# Recognizing a helix, a loop and a strand with one nanobody

A protein surface that mixes amides, hydroxyls and a lysine with a few hydrophobic side chains poses a problem of balance. A partner must cover the nonpolar patches while replacing the water it strips from polar groups. The surface in this case belonged to a putative bacterial pterin-4-alpha-carbinolamine dehydratase, and the binder was a 114-residue nanobody. All structures and outcomes described here came from computation, and no affinity was measured.

Target sequence: MTALTNQQILEQLNSLKSWIYVNNSISKEFEFKDFIQAMAFVNSVALEAEKMDHHPDILIYGWNKVKINISTHSAGGVTEKDFQLAKKIEERIK

Starting nanobody: QVQLVETGGGLVQPGGSLRLSCTASGFIFKDDNMTWYRQAPGKQRELVAVIALTTGAGNYTDSVRGRFTISRDNTKNMVYLQMNSLKPEDTAVYYCNVGRNKSWGQGTQVTVSS

Backbone model:
Amino acid sequence: MTALTNQQILEQLNSLKSWIYVNNSISKEFEFKDFIQAMAFVNSVALEAEKMDHHPDILIYGWNKVKINISTHSAGGVTEKDFQLAKKIEERIK
Amino acid sequence: QVQLVETGGGLVQPGGSLRLSCTASGFIFKDDNMTWYRQAPGKQRELVAVIALTTGAGNYTDSVRGRFTISRDNTKNMVYLQMNSLKPEDTAVYYCNVGRNKSWGQGTQVTVSS
């Protein structure tokens, strides 16, 4: 698994909705109606992460907000797998 | 169909500044990203900067980070590229685009030379 170049990361961000590249990771913040909706989302993300054997950082805070950070530690950066997970996460919202 | 119009290019000396504007009309998903690209003579078109329209967050290639700033005005359906500390290697035709749209505008020429 090879870390993507900055150019490749920007190209992949262009095909996602509201994800950004920050701190050597791709990241998006989500806001939900309440804590239960936020927890349901977190659990759905966890299921996708387990299926892919690729796990993001997940932070629930402010009772209804979730921040997702995805990177590939073994590659020292962002890889195609990170973007694949981001796309799966976006499918769960819909 | 999305129509893209780039303006603001010109001839400028090294160290100078220009502000490019991009007007997008037609159908645009409101949570799309917008991107500036450039194409120098004899080179492939390359990404320069991306902005998330919902948040205004920008990301940049290494060659322009710290010198260029991408921004947006959603009320006017406009995206801007503020280019400071211009160098001869920034000479190119600059294009904007939205999401995965495959049609291109005419672009705007930026020339940096003494």

Residues are numbered sequentially along each chain, without an antibody numbering scheme. The site ran from a target helix (N6 to S15) through a loop (L16 to W19) into a strand (I20 to V22). Each variant was made from, and compared with, the best design so far, called the working design. All mutations were in the nanobody, which began without a reliably predicted binding mode.

## N33G

N33G, in CDR1, was predicted to weaken binding. Neither version could be placed on the target with confidence, so no particular contact explained the loss of affinity in the model. The starting sequence remained the working design.

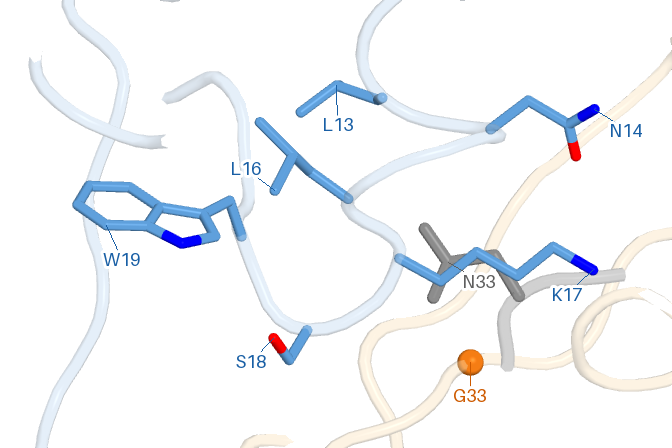
N33G is shown with target residues including L16, K17, S18 and W19, with the old side chain gray, the new one orange and the target blue. In every panel, a dashed line is a polar contact in that particular model; only those that persist from model to model count as bonds in the text.

## A57V

With A57V in CDR2, predicted affinity was higher. A defined complex emerged, in which V57 packed against I20 of the target strand. Valine's extra methyl groups plausibly supplied a hydrophobic contact that alanine was too short to make. This variant became the working design.

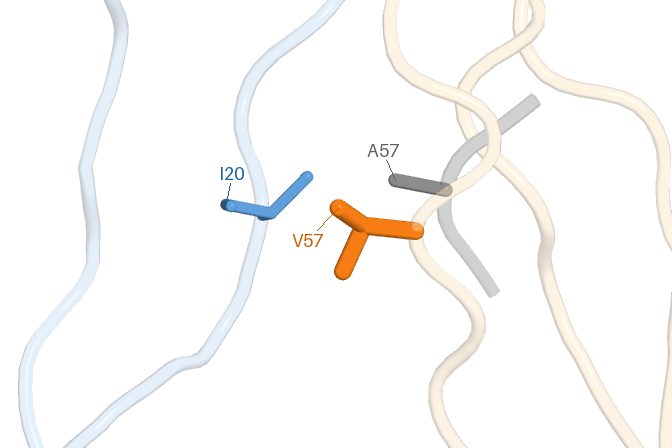
A57V is shown with target I20.

## I28T, L53P and T54K

Combining I28T in CDR1 with L53P and T54K in CDR2 was predicted to be damaging, and the binding mode became uncertain. Of the original residues, only T54 had made a steady contact, a hydrogen bond to target S18. Replacing its short hydroxyl-bearing side chain with lysine may have broken that bond, but the mutations were not separated. None was kept.

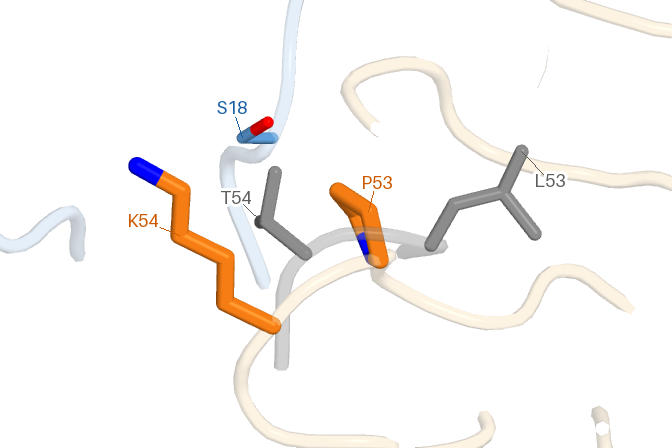
L53P and T54K are shown with target S18.

## D31F, V57L and N59P

For D31F, V57L and N59P together, computed binding went down sharply. No dependable complex remained, and the set was discarded. Binder D31 had packed and formed a salt bridge with target K17, besides hydrogen bonding to S18 through backbone atoms. Binder N59 had lain against target L10 and Y21 and bonded to the Y21 backbone. Phenylalanine has no charge, proline cannot donate a hydrogen bond, and leucine would present a different shape to I20, so any of these could have contributed.

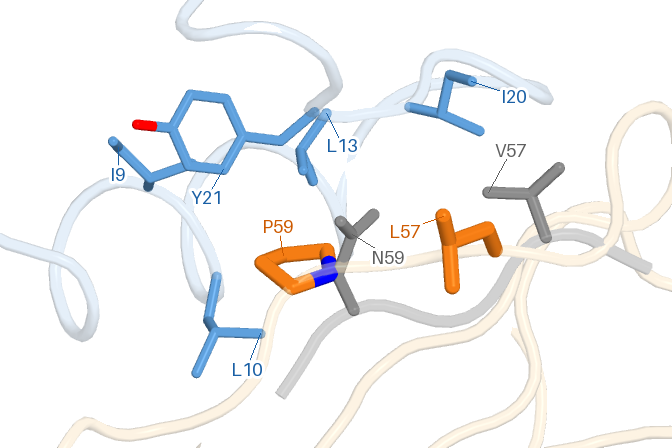
N59P and V57L are shown with target residues including L10, I20 and Y21.

## G99F

G99F, in CDR3, was predicted to be tolerated, with essentially no change in affinity. Glycine had only grazed target N14, whereas the ring packed on N14 and S15. Binder N33 gained a hydrogen bond to the target L16 backbone and binder N59 reached L13, but binder R100 left S15. The gains and losses may have cancelled, and the mutation was not adopted.

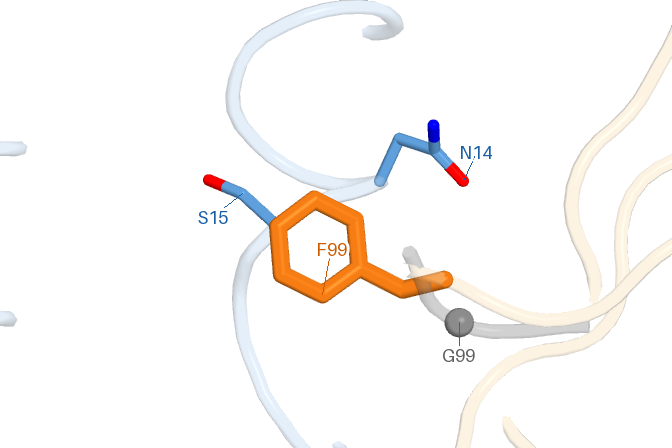
G99F is shown with target N14 and S15.

## D31R, A52P, G99A and R100K

The variant carrying D31R, A52P, G99A and R100K was expected to be a weaker binder. P52 packed on target S18 and I20, which alanine had scarcely reached, and binder N33 gained backbone partners at N14 and L16. However, R31, A99 and K100 made no lasting contacts, binder T35 lost its hydrogen bond to target N14, and N59 left L10. Reversing the charge beside K17 was one plausible cost among several. The working design was unchanged.

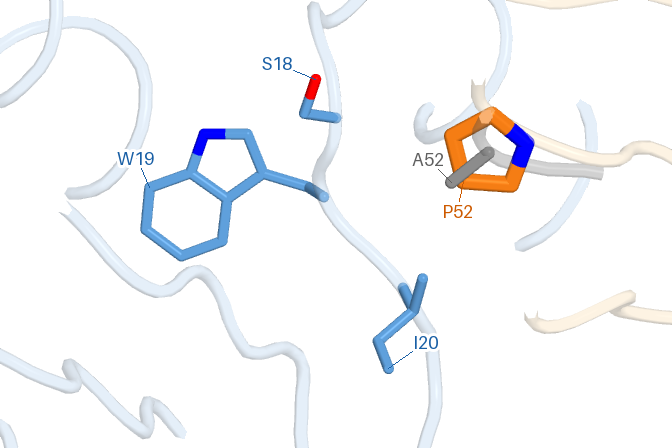
A52P is shown with target S18, W19 and I20.

## R100K

R100K alone left predicted affinity about the same. Lysine packed on target S15 as arginine had, suggesting that this contact did not need a guanidinium group. Arginine was retained.

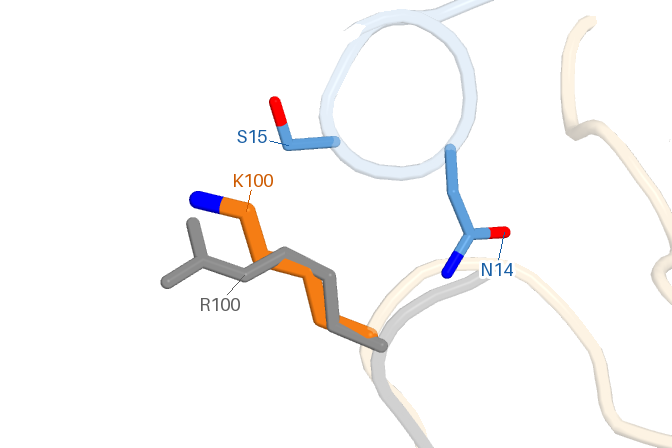
R100K is shown with target N14 and S15.

## D32Y

D32Y, in CDR1, lowered predicted affinity. The aspartate had formed a salt bridge with target K17, and the tyrosine variant had no trustworthy placement. In this background, the ring apparently could not make up for the lost charge pair, and it was not taken forward.

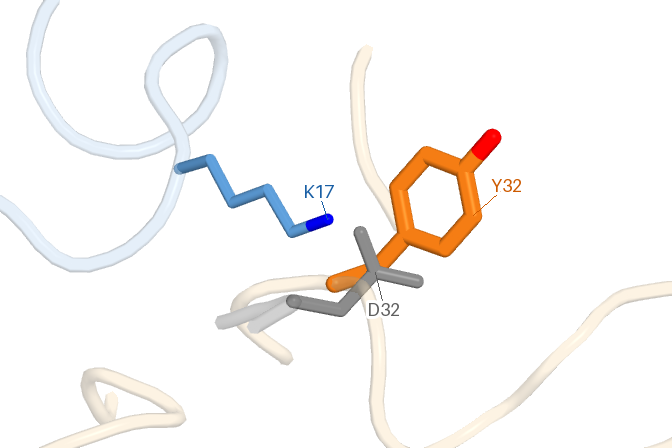
D32Y is shown with target K17.

## D31Y

At the neighboring position, D31Y was predicted to weaken binding. The complex was no longer well defined, so aspartate stayed. Tyrosine could not reproduce the salt bridge to target K17, and the substitution may also have disturbed the backbone bonding to S18.

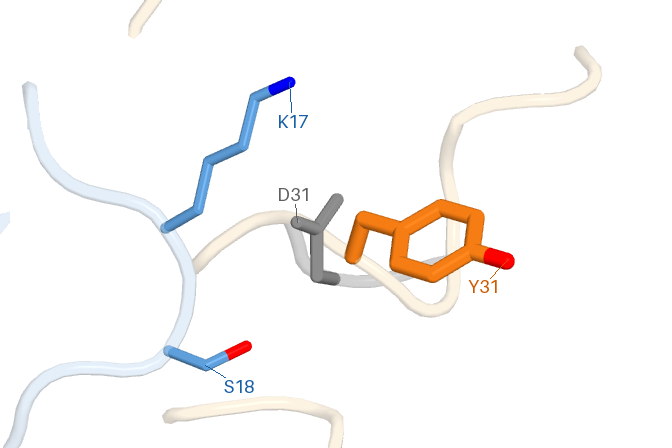
D31Y is shown with target K17 and S18.

## D31R, D32S and T55S

When D31R, D32S and T55S were combined, computed binding went down. Both salt bridges to target K17 disappeared: R31 merely brushed the lysine, and S32 had no steady partner. S55 stayed at the edge of I20, as threonine had. Contacts elsewhere were reshuffled, with gains at target L13, L16 and S18 and losses at L10 and S15. Removing both acids seemed the likeliest cause, and the variant was set aside.

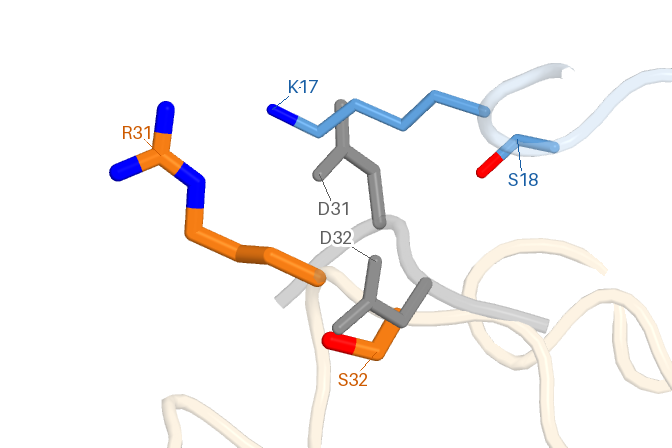
D31R and D32S are shown with target K17 and S18.

## F29K, D31N, T55M and N59Y

F29K, D31N, T55M and N59Y were together predicted to be severely damaging. The variant could not be positioned reliably and was dropped. F29 and T55 had been peripheral, near target K17 and I20 respectively. The more suggestive changes were the neutralization of D31 and the replacement of N59, whose small amide had bonded to the target strand, by a bulky ring.

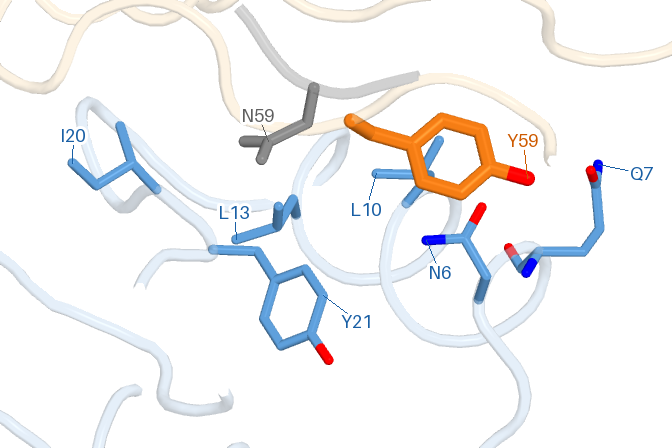
N59Y is shown laid onto the earlier design's pose, with target residues including L10, L13 and Y21.

## V50Y, V57F and G99Q

With V50Y, V57F and G99Q, predicted affinity was much lower. V50 had lightly touched target L10, V57 had packed on I20, and G99 had skimmed N14. All were enlarged at once, and crowding may explain why no convincing complex formed. The smaller residues were kept.

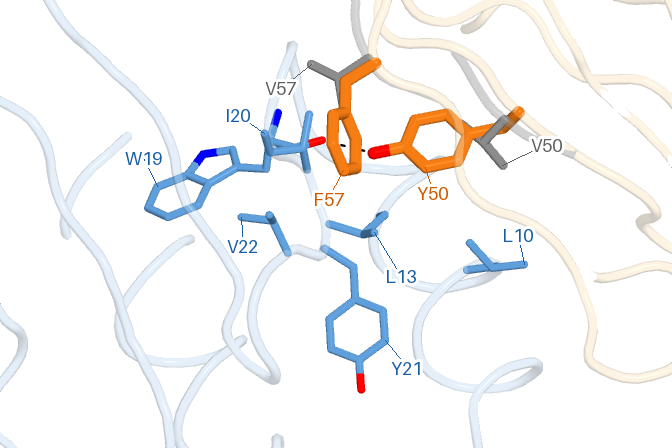
V50Y and V57F are shown with target residues including L10, W19 and I20.

## D31W

The D31W variant was expected to be a weaker binder, and its orientation on the target was unresolved. Like tyrosine, tryptophan removed a carboxylate from beside target K17. Both single mutations suggested that this arrangement favored the small acid over an aromatic ring, and D31 remained.

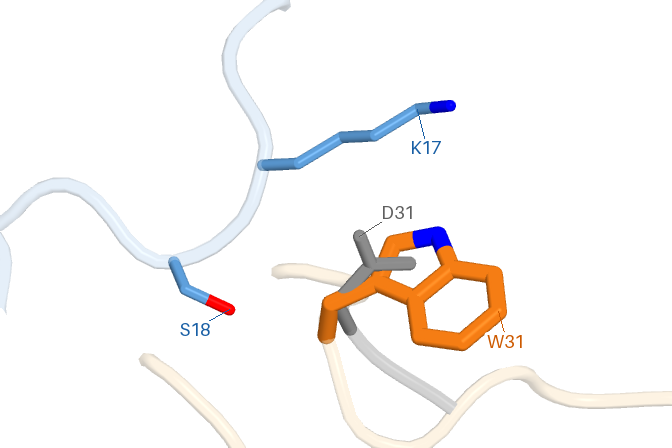
D31W is shown with target K17 and S18.

## T35Q, A52F, N59I and R100Y

The set T35Q, A52F, N59I and R100Y was predicted to weaken binding greatly. It gave no secure binding mode and was rejected. The mutations altered the hydrogen bond partners of target N14 (T35) and the Y21 backbone (N59), while introducing rings near S18 and I20 (position 52) and S15 (position 100). Lost polar bonds and excess bulk were both possible explanations.

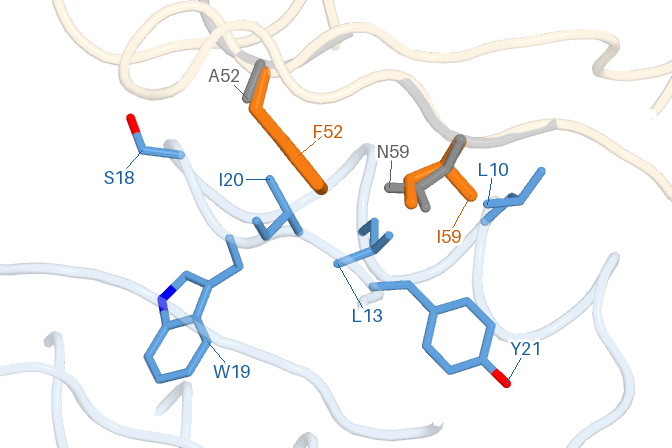
N59I and A52F are shown laid onto the earlier design's pose, with target residues including L10, S18, I20 and Y21.

## D32Y, A52G, G58A and G99F

D32Y, A52G, G58A and G99F in combination were predicted to be advantageous, and gave the new working design. Y32 packed on target K17 in place of the salt bridge, and F99 lay across S15, L16 and K17. G52 only grazed I20, and A58 made no steady contact.

The hydrogen bonding also shifted. Binder D31 lost its packing on K17 and its bonds to S18, while binder N33 paired backbone to backbone with K17, packed on S18 and bonded to the W19 backbone. Separately, D32Y had been predicted to be damaging and G99F neutral. The rings may have cooperated around the lysine's hydrocarbon stem, or the CDR2 mutations may have allowed the loop to seat differently. No one mutation could be credited.

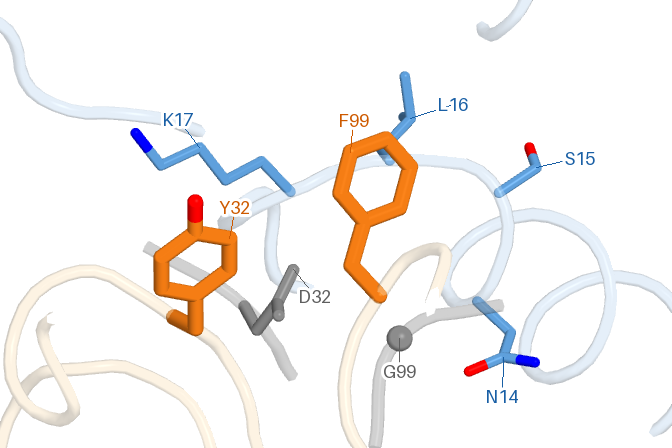
G99F and D32Y are shown with target N14, S15, L16 and K17.

## L53P

L53P raised predicted affinity and was carried forward. Leucine and proline both packed on target S18, so the contacts did not account for the gain. Proline may have stiffened CDR2 in a suitable shape. Its earlier appearance with I28T and T54K, in a different background, had therefore been a poor guide to its effect here.

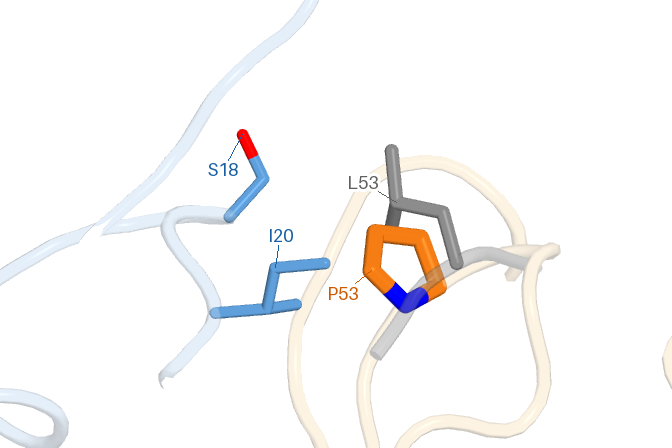
L53P is shown with target S18 and I20.

## Y32N, T35D and V57E

After Y32N, T35D and V57E, computed binding went down steeply. A confident complex was lost, and the mutations were not retained. The ring on target K17 was gone, and carboxylates replaced both the threonine near N14 and the valine on I20. Burying a charge against isoleucine would be costly, although that effect was not isolated.

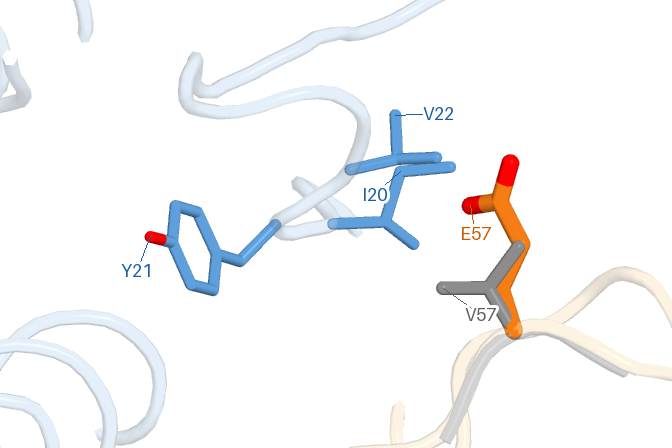
V57E is shown laid onto the earlier design's pose, with target I20, Y21 and V22.

## N33E

N33E by itself was predicted to be highly damaging, leaving no clear binding mode. Asparagine had fitted against target S18 while bonding to the K17 and W19 backbones. Glutamate is longer and charged, and its side chain cannot donate a hydrogen bond. Together with the earlier result for glycine, this suggested a need for a compact, neutral amide. N33 was kept.

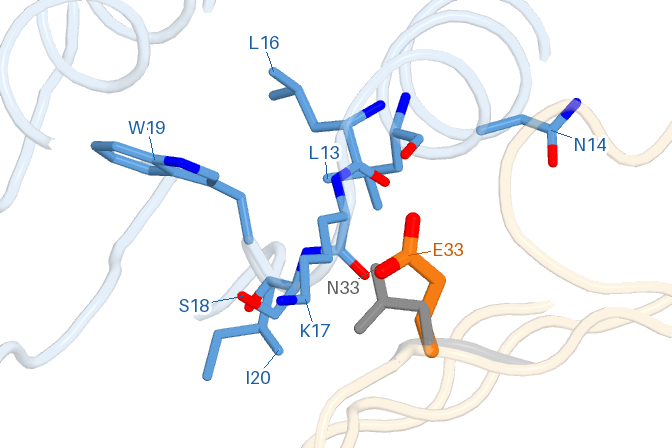
N33E is shown laid onto the earlier design's pose, with target residues including K17, S18 and W19.

## G56S, F99Y and R100K

G56S, F99Y and R100K were jointly predicted to strengthen binding, and all were adopted. Y99 covered target S15, L16 and K17 as phenylalanine had, while positions 56 and 100 had no steady contacts before or after. Binder T35 regained its hydrogen bond to target N14. A small adjustment of the fit may have been responsible, but it could not be traced to one mutation.

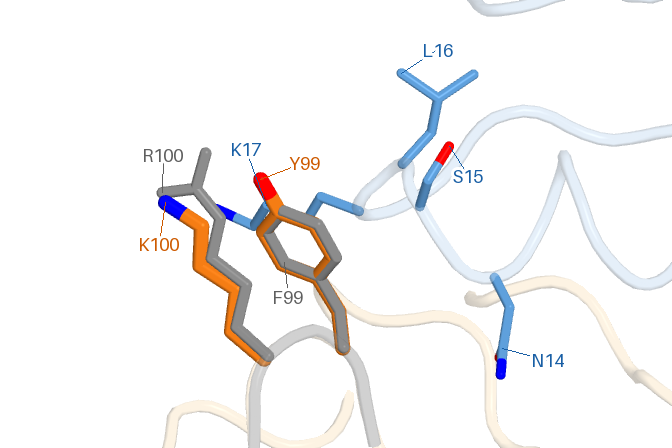
F99Y and R100K are shown with target N14, S15, L16 and K17.

## The resulting design

That variant was the best overall, with a confidently modelled interface and a predicted affinity far above that of the start. It carried D32Y, A52G, L53P, G56S, A57V, G58A, G99Y and R100K.

Final nanobody: QVQLVETGGGLVQPGGSLRLSCTASGFIFKDYNMTWYRQAPGKQRELVAVIGPTTSVANYTDSVRGRFTISRDNTKNMVYLQMNSLKPEDTAVYYCNVYKNKSWGQGTQVTVSS

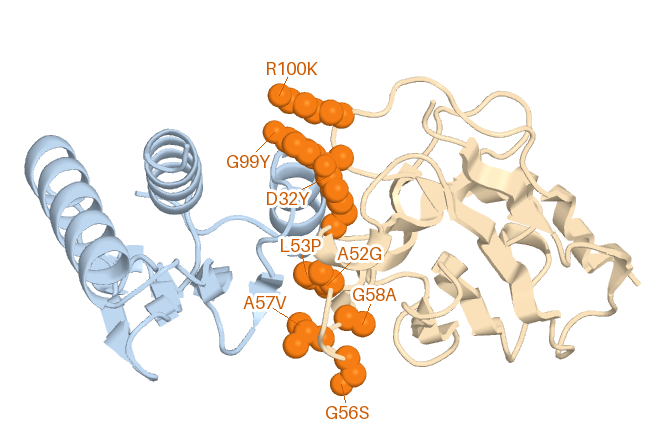
The whole final complex is shown with the target pale blue, the binder pale orange and the side chains that differ from the start as orange spheres.

## What the target asks of a binder

Along the target strand, the predictions favored a modest hydrophobic side chain, binder V57, on I20, and an amide, binder N59, that bonded to the Y21 backbone while packing on L10 and Y21. The target helix was met by binder T35 and Y37 bonding to N14, L47 packing on L10, and D62 and the Y60 backbone bonding to N6. These framework residues were never varied.

At the target loop, the predictions favored asparagine at binder position 33 for backbone hydrogen bonds, proline at 53 beside S18, and aromatic rings at 32 and 99 around K17. Those rings were advantageous only as part of a combination. Before that, the acids at 31 and 32 were preferred, and replacing either with a ring alone lowered predicted affinity.

The clearest substitutions to avoid were glycine and glutamate at position 33. Replacing N59, or putting a larger or charged residue at 57, also consistently accompanied large predicted losses, though always alongside other mutations.